Interviewer: An aspartate stands out at this site on the uncharacterized Methanocaldococcus jannaschii protein MJ0241, hydrogen-bonding to the backbone where a binder helix begins.

The target sequence is MKVVGLTKKIMEHLKEPITIKELAKKLNMHPKNLDVKIRVLRDLGLVETKKGRNGGVRLTKEGLYLLEKGEITLGSLKLQIVAKDRIGLLADITSRISKIGGNITSTVLEREGDEVIIYLVVENVDKDEIKNTLEDVVEKISILW

The starting minibinder is MSNDEFFRNIASLSWKQQAAFIGFVAMDTDDKAFHRRAAEEVKRRSALAGEKPPSHLLEFVRVKGQ

Here is the predicted structure of the unmutated complex.
């Protein structure tokens, strides 16, 4: 399932920080009704608050991935993996997943400084199997969908 | 897809994944029957998962289902 409709419209405006007041004006929504939806998205890990003068609400990396590249298929795991960049990192990760019987159907890689963020869709494995096989080669594993 | 089919189809996912699907549909529909069913399923499935229900999602579907 893809993100569609009003939820997609809201998320498209959250690529950069924006206050709820400003966003409500742009969407022609009552600020209270928008705030309720933003709190739901925050519960789901898709939106975060940024404090400070230029603060507001914005998408998390998980929220941005879901908006732009994510498609949810029943019976698969969508993973976000953070690891230090090195030669052979992706090959090590994919080999370990393959050895436990995981079928990787999608791979997206982004670099951010010294780190790599890898988005995977994997079939035929559960979250605990994935965490156990990758725990000593990655810094963080998040189950997105 | 009927509400019964939707809730059956997502049942094999992790609770976090199920909550996200429920939230997306709940925020984009005016179907009060869906909202009432979602309020029940959020409570029941979070309890089965041993987790607190996502409080803002639960509040949202309860209000919308009234």
């Amino acid at each position: 399932m893809k993100v569609v409709g009003l939820t997609k419209k809201i998320m498209e405006h959250l690529k950069e920080p924006i206050t709820i007041k400003e966003l409500a004006k742009k969407l022609n929504m009552h600020p209270k009704n928008l705030d309720v939806k933003i709190r739901v998205l925050r519960d789901l890990g898709l939106v975060e608050t940024k404090k400070g003068r230029n603060g507001g609400v914005r998408l998390t990396k998980e929220g941005l991935y879901l908006l732009e590249k994510g498609e949810i298929t029943l019976g698969s795991l969508k993973l976000q993996i953070v690891a230090k960049d090195r030669i052979g990192l992706l090959a090590d990760i994919t080999s370990r997943i393959s050895k436990i019987g995981g079928n990787i159907t999608s791979t997206v890689l982004e670099r951010e400084g010294d780190e790599v963020i890898i988005y995977l869709v994997v079939e035929n494995v559960d979250k605990d199997e994935i965490k156990n096989t990758l725990e000593d080669v990655v810094e963080k594993i998040s189950i997105l969908w | 897809m009927s509400n019964d089919e939707f809730f059956r189809n997502i049942a094999s996912l992790s609770w976090k994944q199920q909550a996200a699907f429920i939230g997306f549909v709940a925020m984009d529909t005016d179907d009060k029957a869906f909202h009432r069913r979602a309020a029940e399923e959020v409570k029941r499935r979070s309890a089965l998962a041993g987790e607190k229900p996502p409080s803002h999602l639960l509040e949202f579907v309860r209000v919308k289902g009234q």

How do they meet?

Designer: Every structure and outcome here is computed from a model, and none is verified by measurement. That aspartate, target D43, holds binder S55, H56 and L57. On the binder's second helix, F21, F24 and M27 cover largely hydrophobic surface, while D28 hydrogen-bonds to target T7.

Interviewer: What does N9R+D28Q do to the binder?

Designer: It scores level with the start, which remains the incumbent. R9 reaches target L74, and Q28 trades the T7 hydrogen bonds for the backbone of target K2 and V4. The pose shifts and binder F24 loses packing, so gains and losses may cancel.

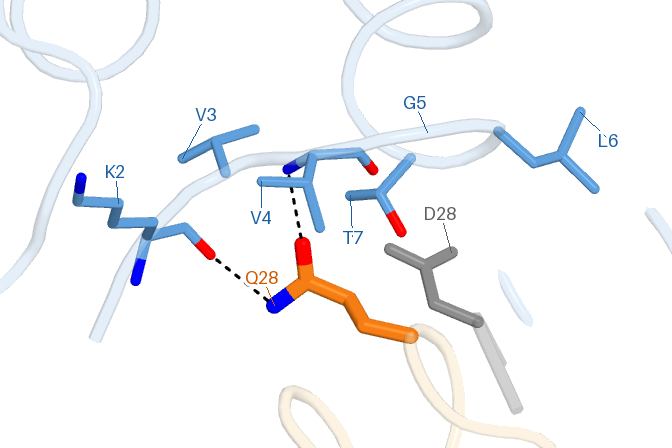
D28Q beside target K2, V4 and T7, with the old side chain gray, the new orange and target residues blue. Each close-up shows one of several predicted models, with close polar atoms joined by dashes; the text goes by what most predictions agree on, which may be fewer bonds.

Interviewer: And N9R+A19M+F21A?

Designer: Predicted binding is about unchanged. A21 gives up the ring's packing against target M1 and I72, M19 only grazes target L44, and R9 finds no steady partner. New contacts from binder K16 and Q17 may compensate.

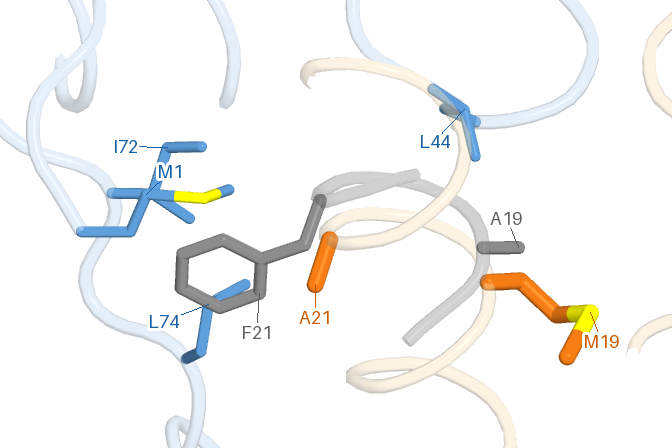
F21A+A19M near target M1, L44, I72 and L74.

Interviewer: How does F24H fare?

Designer: It scores below the incumbent. In a shifted pose, histidine hydrogen-bonds to the backbone of target K2 and V4 but leaves L46 and L66, which phenylalanine covers. A polar ring probably suits this greasy patch less well.

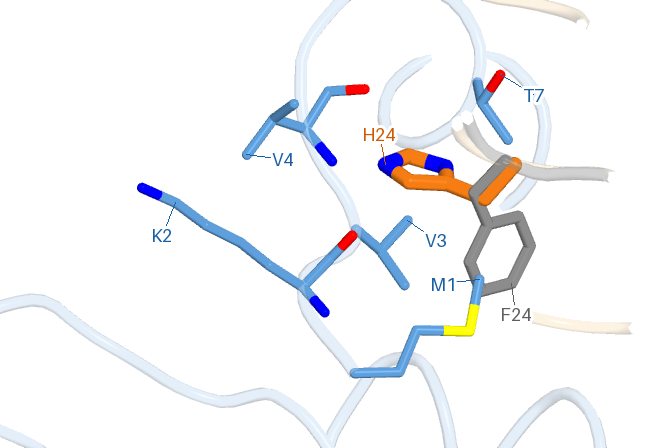
F24H near target M1, K2, V4 and T7, with the old binder overlaid on the new pose.

Interviewer: What about H56F+G65L?

Designer: This mutant is predicted to diminish binding. F56 lies against target V36, R39 and V40, but the pose moves and its backbone bond to D43 disappears. L65 has no steady contact, so I suspect position 56, though neither substitution is isolated.

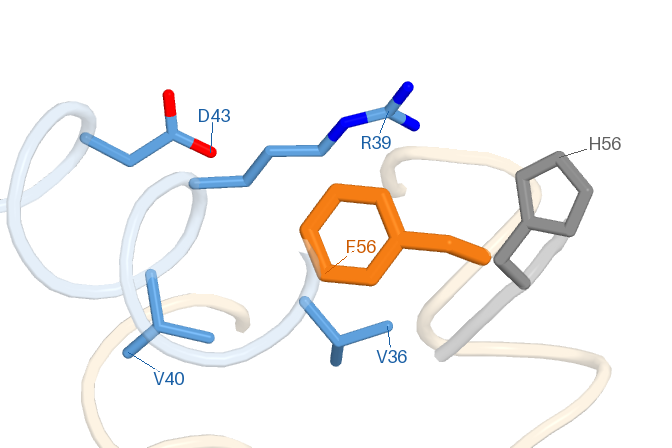
H56F near target V36, R39, V40 and D43, with the old binder overlaid on the new pose.

Interviewer: And F24L+S55E?

Designer: It roughly ties the incumbent. Despite a pose shift, leucine keeps the hydrophobic contact with target L46 and L66. E55 still bonds to target D43 through its backbone, which may explain why a different side chain is tolerated.

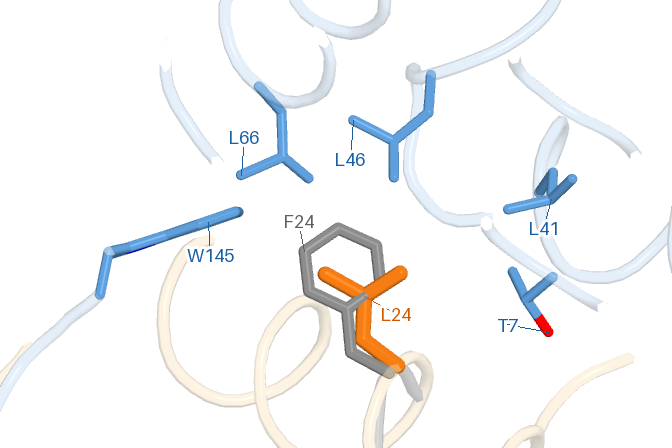
F24L near target L46, L66 and W145, with the old binder overlaid on the new pose.

Interviewer: What happens with F21V+D28Q+H56A?

Designer: The mutant scores below the incumbent. V21 retains target M1 and I72, A56 retains histidine's partners, and Q28 switches from target T7 to V4. Binder P54 comes away from target D43. Smaller side chains may bury less surface, but the contacts single out no cause.

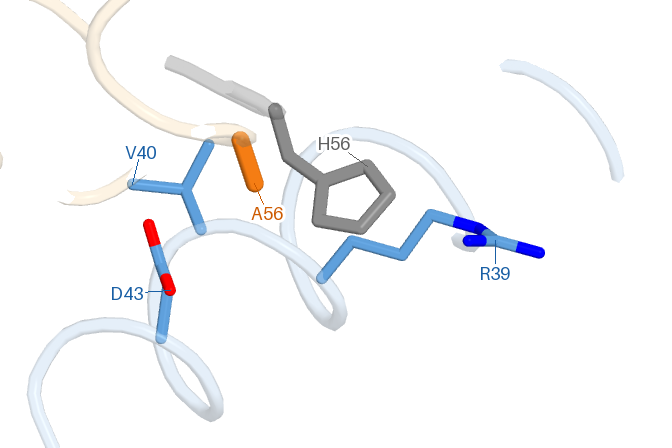
H56A beside target R39, V40 and D43.

Interviewer: And I10W+A20L?

Designer: Neither a boost nor a drop is predicted. W10, like isoleucine, merely brushes target L74. L20 reaches target L46 and I72, beyond alanine's range, but binder H56 and L57 lose target V40, perhaps offsetting that.

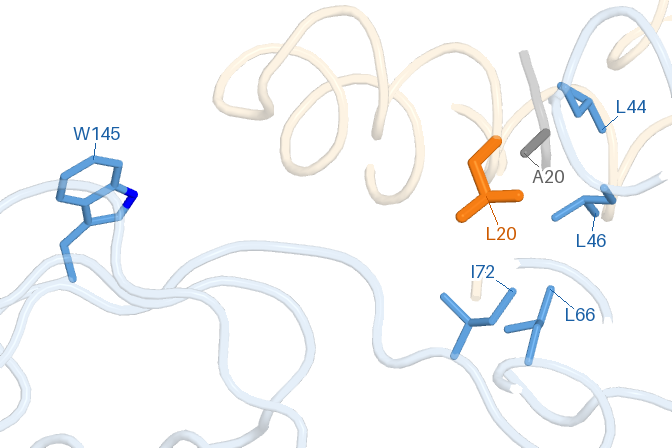
A20L near target L44, L46 and I72.

Interviewer: What does F21L do?

Designer: It scores about the same. Leucine rests on target M1 and I72 just as phenylalanine does, suggesting that the aromatic ring is dispensable.

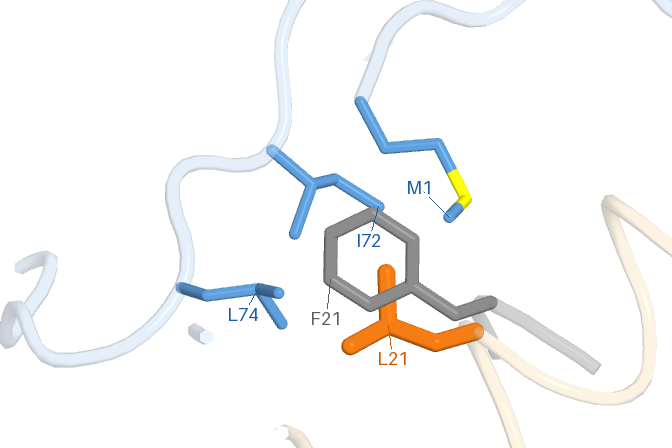
F21L beside target M1, I72 and L74.

Interviewer: And M27W?

Designer: That is predicted to diminish binding sharply. Methionine nestles among target K37, V40 and L41, with a backbone hydrogen bond to K37. The mutant has no reliable pose to inspect, but a rigid, bulky indole plausibly cannot fit where a flexible chain does.

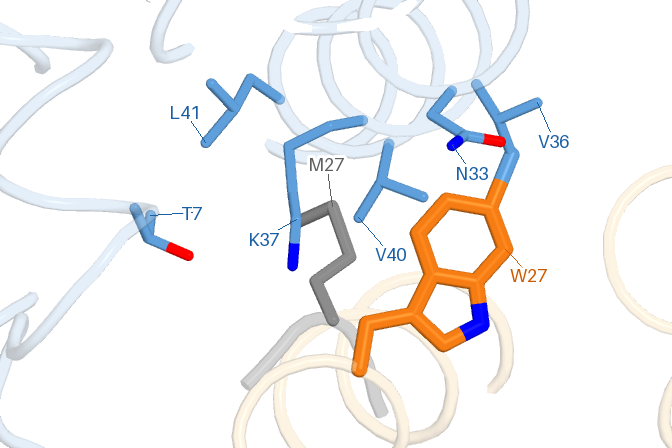
M27W near target K37, V40 and L41.

Interviewer: How about A20I+F24L+D28Q?

Designer: It scores far above the start and becomes the incumbent. I20 settles against target L44 and L46, where alanine hardly reaches. L24 keeps only L46, Q28 skims target V4 and T7, and binder K16 gains a salt bridge to target E62. Moving bulk from position 24 to 20 may seat the helix better, but no substitution can take sole credit.

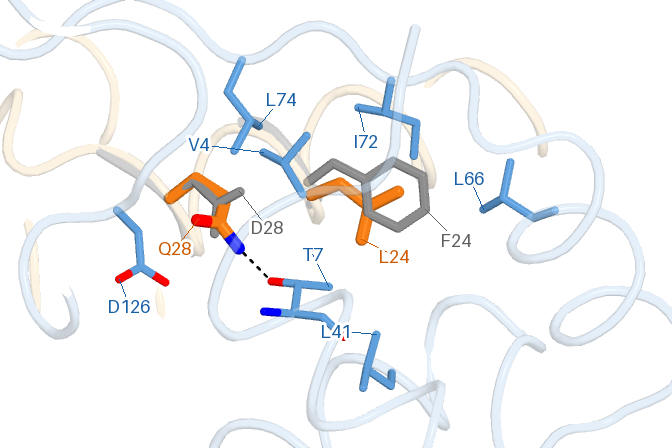
F24L+D28Q near target V4, T7, L41 and L66, with the old binder overlaid on the new pose.

Interviewer: What does A19M+F21A do on that background?

Designer: The pair is predicted to boost binding and is carried forward. M19 only grazes target L44, and A21 loses firm contact with target M1. The pose shifts, bringing binder I20 onto target I72 and binder L57 onto target V40. Any benefit seems indirect, since the substituted residues' own contacts don't explain it.

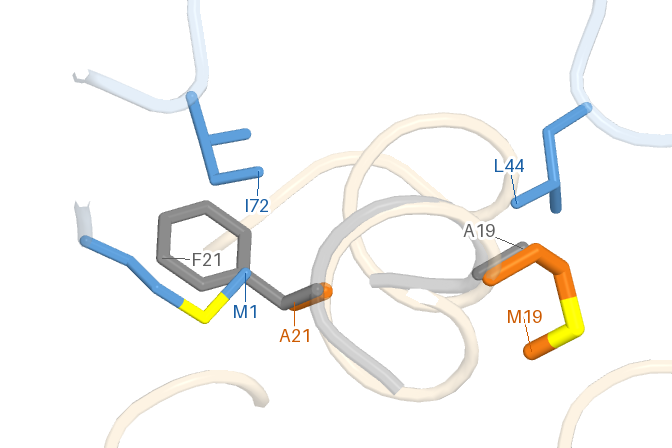
F21A+A19M near target M1, L44 and I72, with the old binder overlaid on the new pose.

Interviewer: And Q17R+A21L+S55A?

Designer: It scores level, so the incumbent stays. R17 turns glancing contacts into a salt bridge with target E62 and a hydrogen bond to N124. L21 reaches target I72 and L74, and A55 keeps the backbone bond to D43. However, binder I20 loses target L46 and I72, so contacts may simply be exchanged.

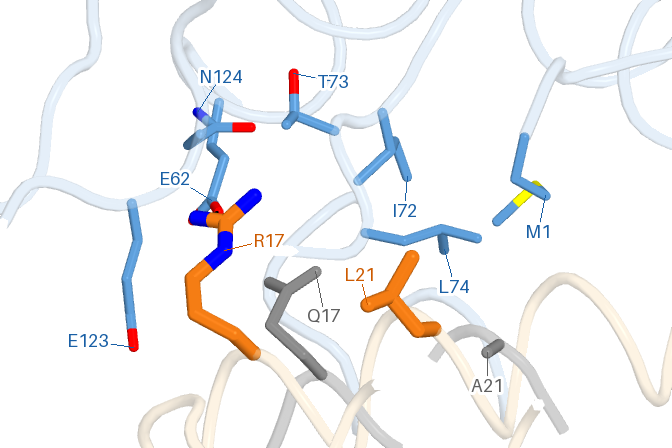
Q17R+A21L near target E62, I72, L74 and N124.

Interviewer: What about N9R alone?

Designer: It scores above the incumbent and replaces it. Asparagine has no steady partner, whereas arginine lies against target L74 and L77, probably using its long hydrocarbon stem. N9R+A19M+F21A makes no real difference on the starting binder, so these gains appear to depend on the background.

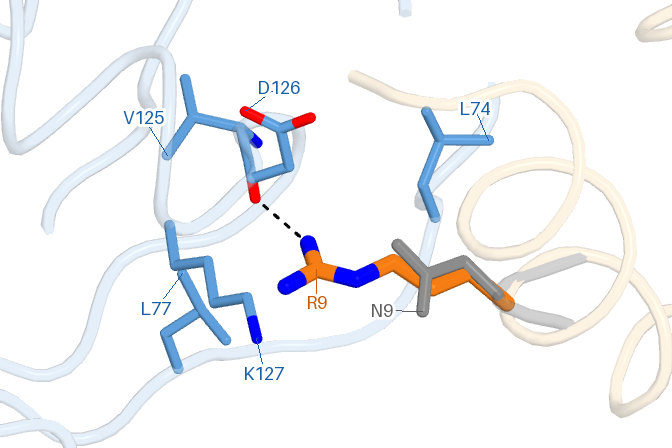
N9R near target L74, L77 and D126, with the old binder overlaid on the new pose.

Interviewer: And Q28W+L57M?

Designer: This mutant scores far below the incumbent. W28 still touches target V4 but loses glutamine's hydrogen bond to its backbone, and binder R9 slips off target L74. M57 keeps leucine's contacts and adds target L44. Tryptophan looks the likelier culprit, though the pair leaves that open.

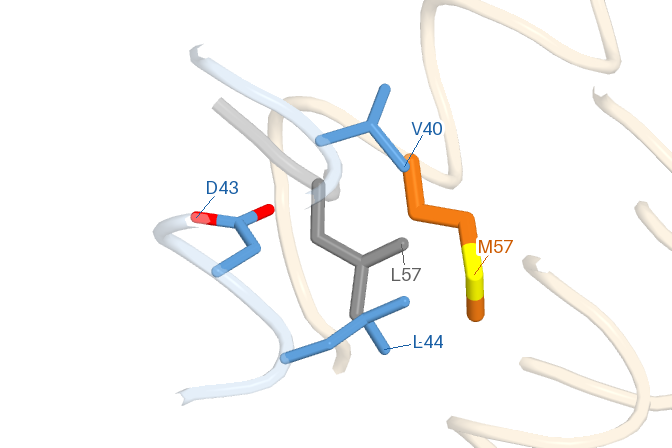
L57M beside target V40, D43 and L44.

Interviewer: How does R9M+P54N+H56D fare?

Designer: It is predicted to diminish binding slightly. M9 loses target L74 and L77, while N54 adds a hydrogen bond to the backbone of target D43. D56 keeps its backbone bond but replaces histidine's side-chain bond with a negative charge beside D43. Repulsion and lost packing could both contribute.

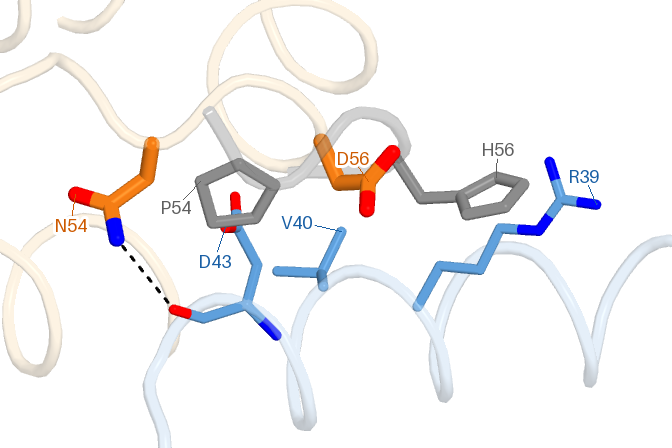
H56D+P54N beside target R39, V40 and D43.

Interviewer: Which design comes out best overall?

Designer: The one carrying N9R+A19M+A20I+F21A+F24L+D28Q, which scores far above the start and has a confidently predicted interface.

Its sequence is MSNDEFFRRIASLSWKQQMIAIGLVAMQTDDKAFHRRAAEEVKRRSALAGEKPPSHLLEFVRVKGQ

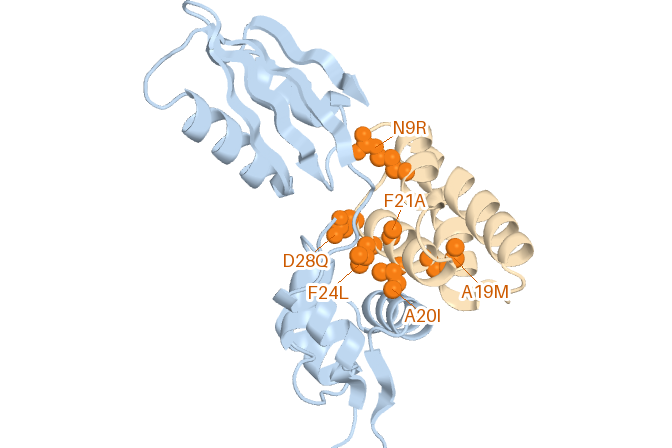
The final complex, with the target pale blue, the binder pale orange and side chains that differ from the start as orange spheres.

Interviewer: So what does this target want from a binder?

Designer: The predictions favor an aliphatic face on the second helix: I20 against target L44, L46 and I72, L24 and V25 against target M1, and flexible M27 among target K37, V40 and L41. Binder position 21 can be small. Around that face, they favor R9 along target L74 and L77, a positive K16 opposite target E62, and Q28 bonding to the backbone of target V4.

They also favor keeping the backbone of binder positions 55 to 57 on target D43, with histidine at 56 and hydrophobic L57 and F60 over target V40. They argue against tryptophan at 27 and histidine at 24. Less certainly, because the evidence comes from combined substitutions, they argue against tryptophan at 28 and phenylalanine, alanine or aspartate at 56.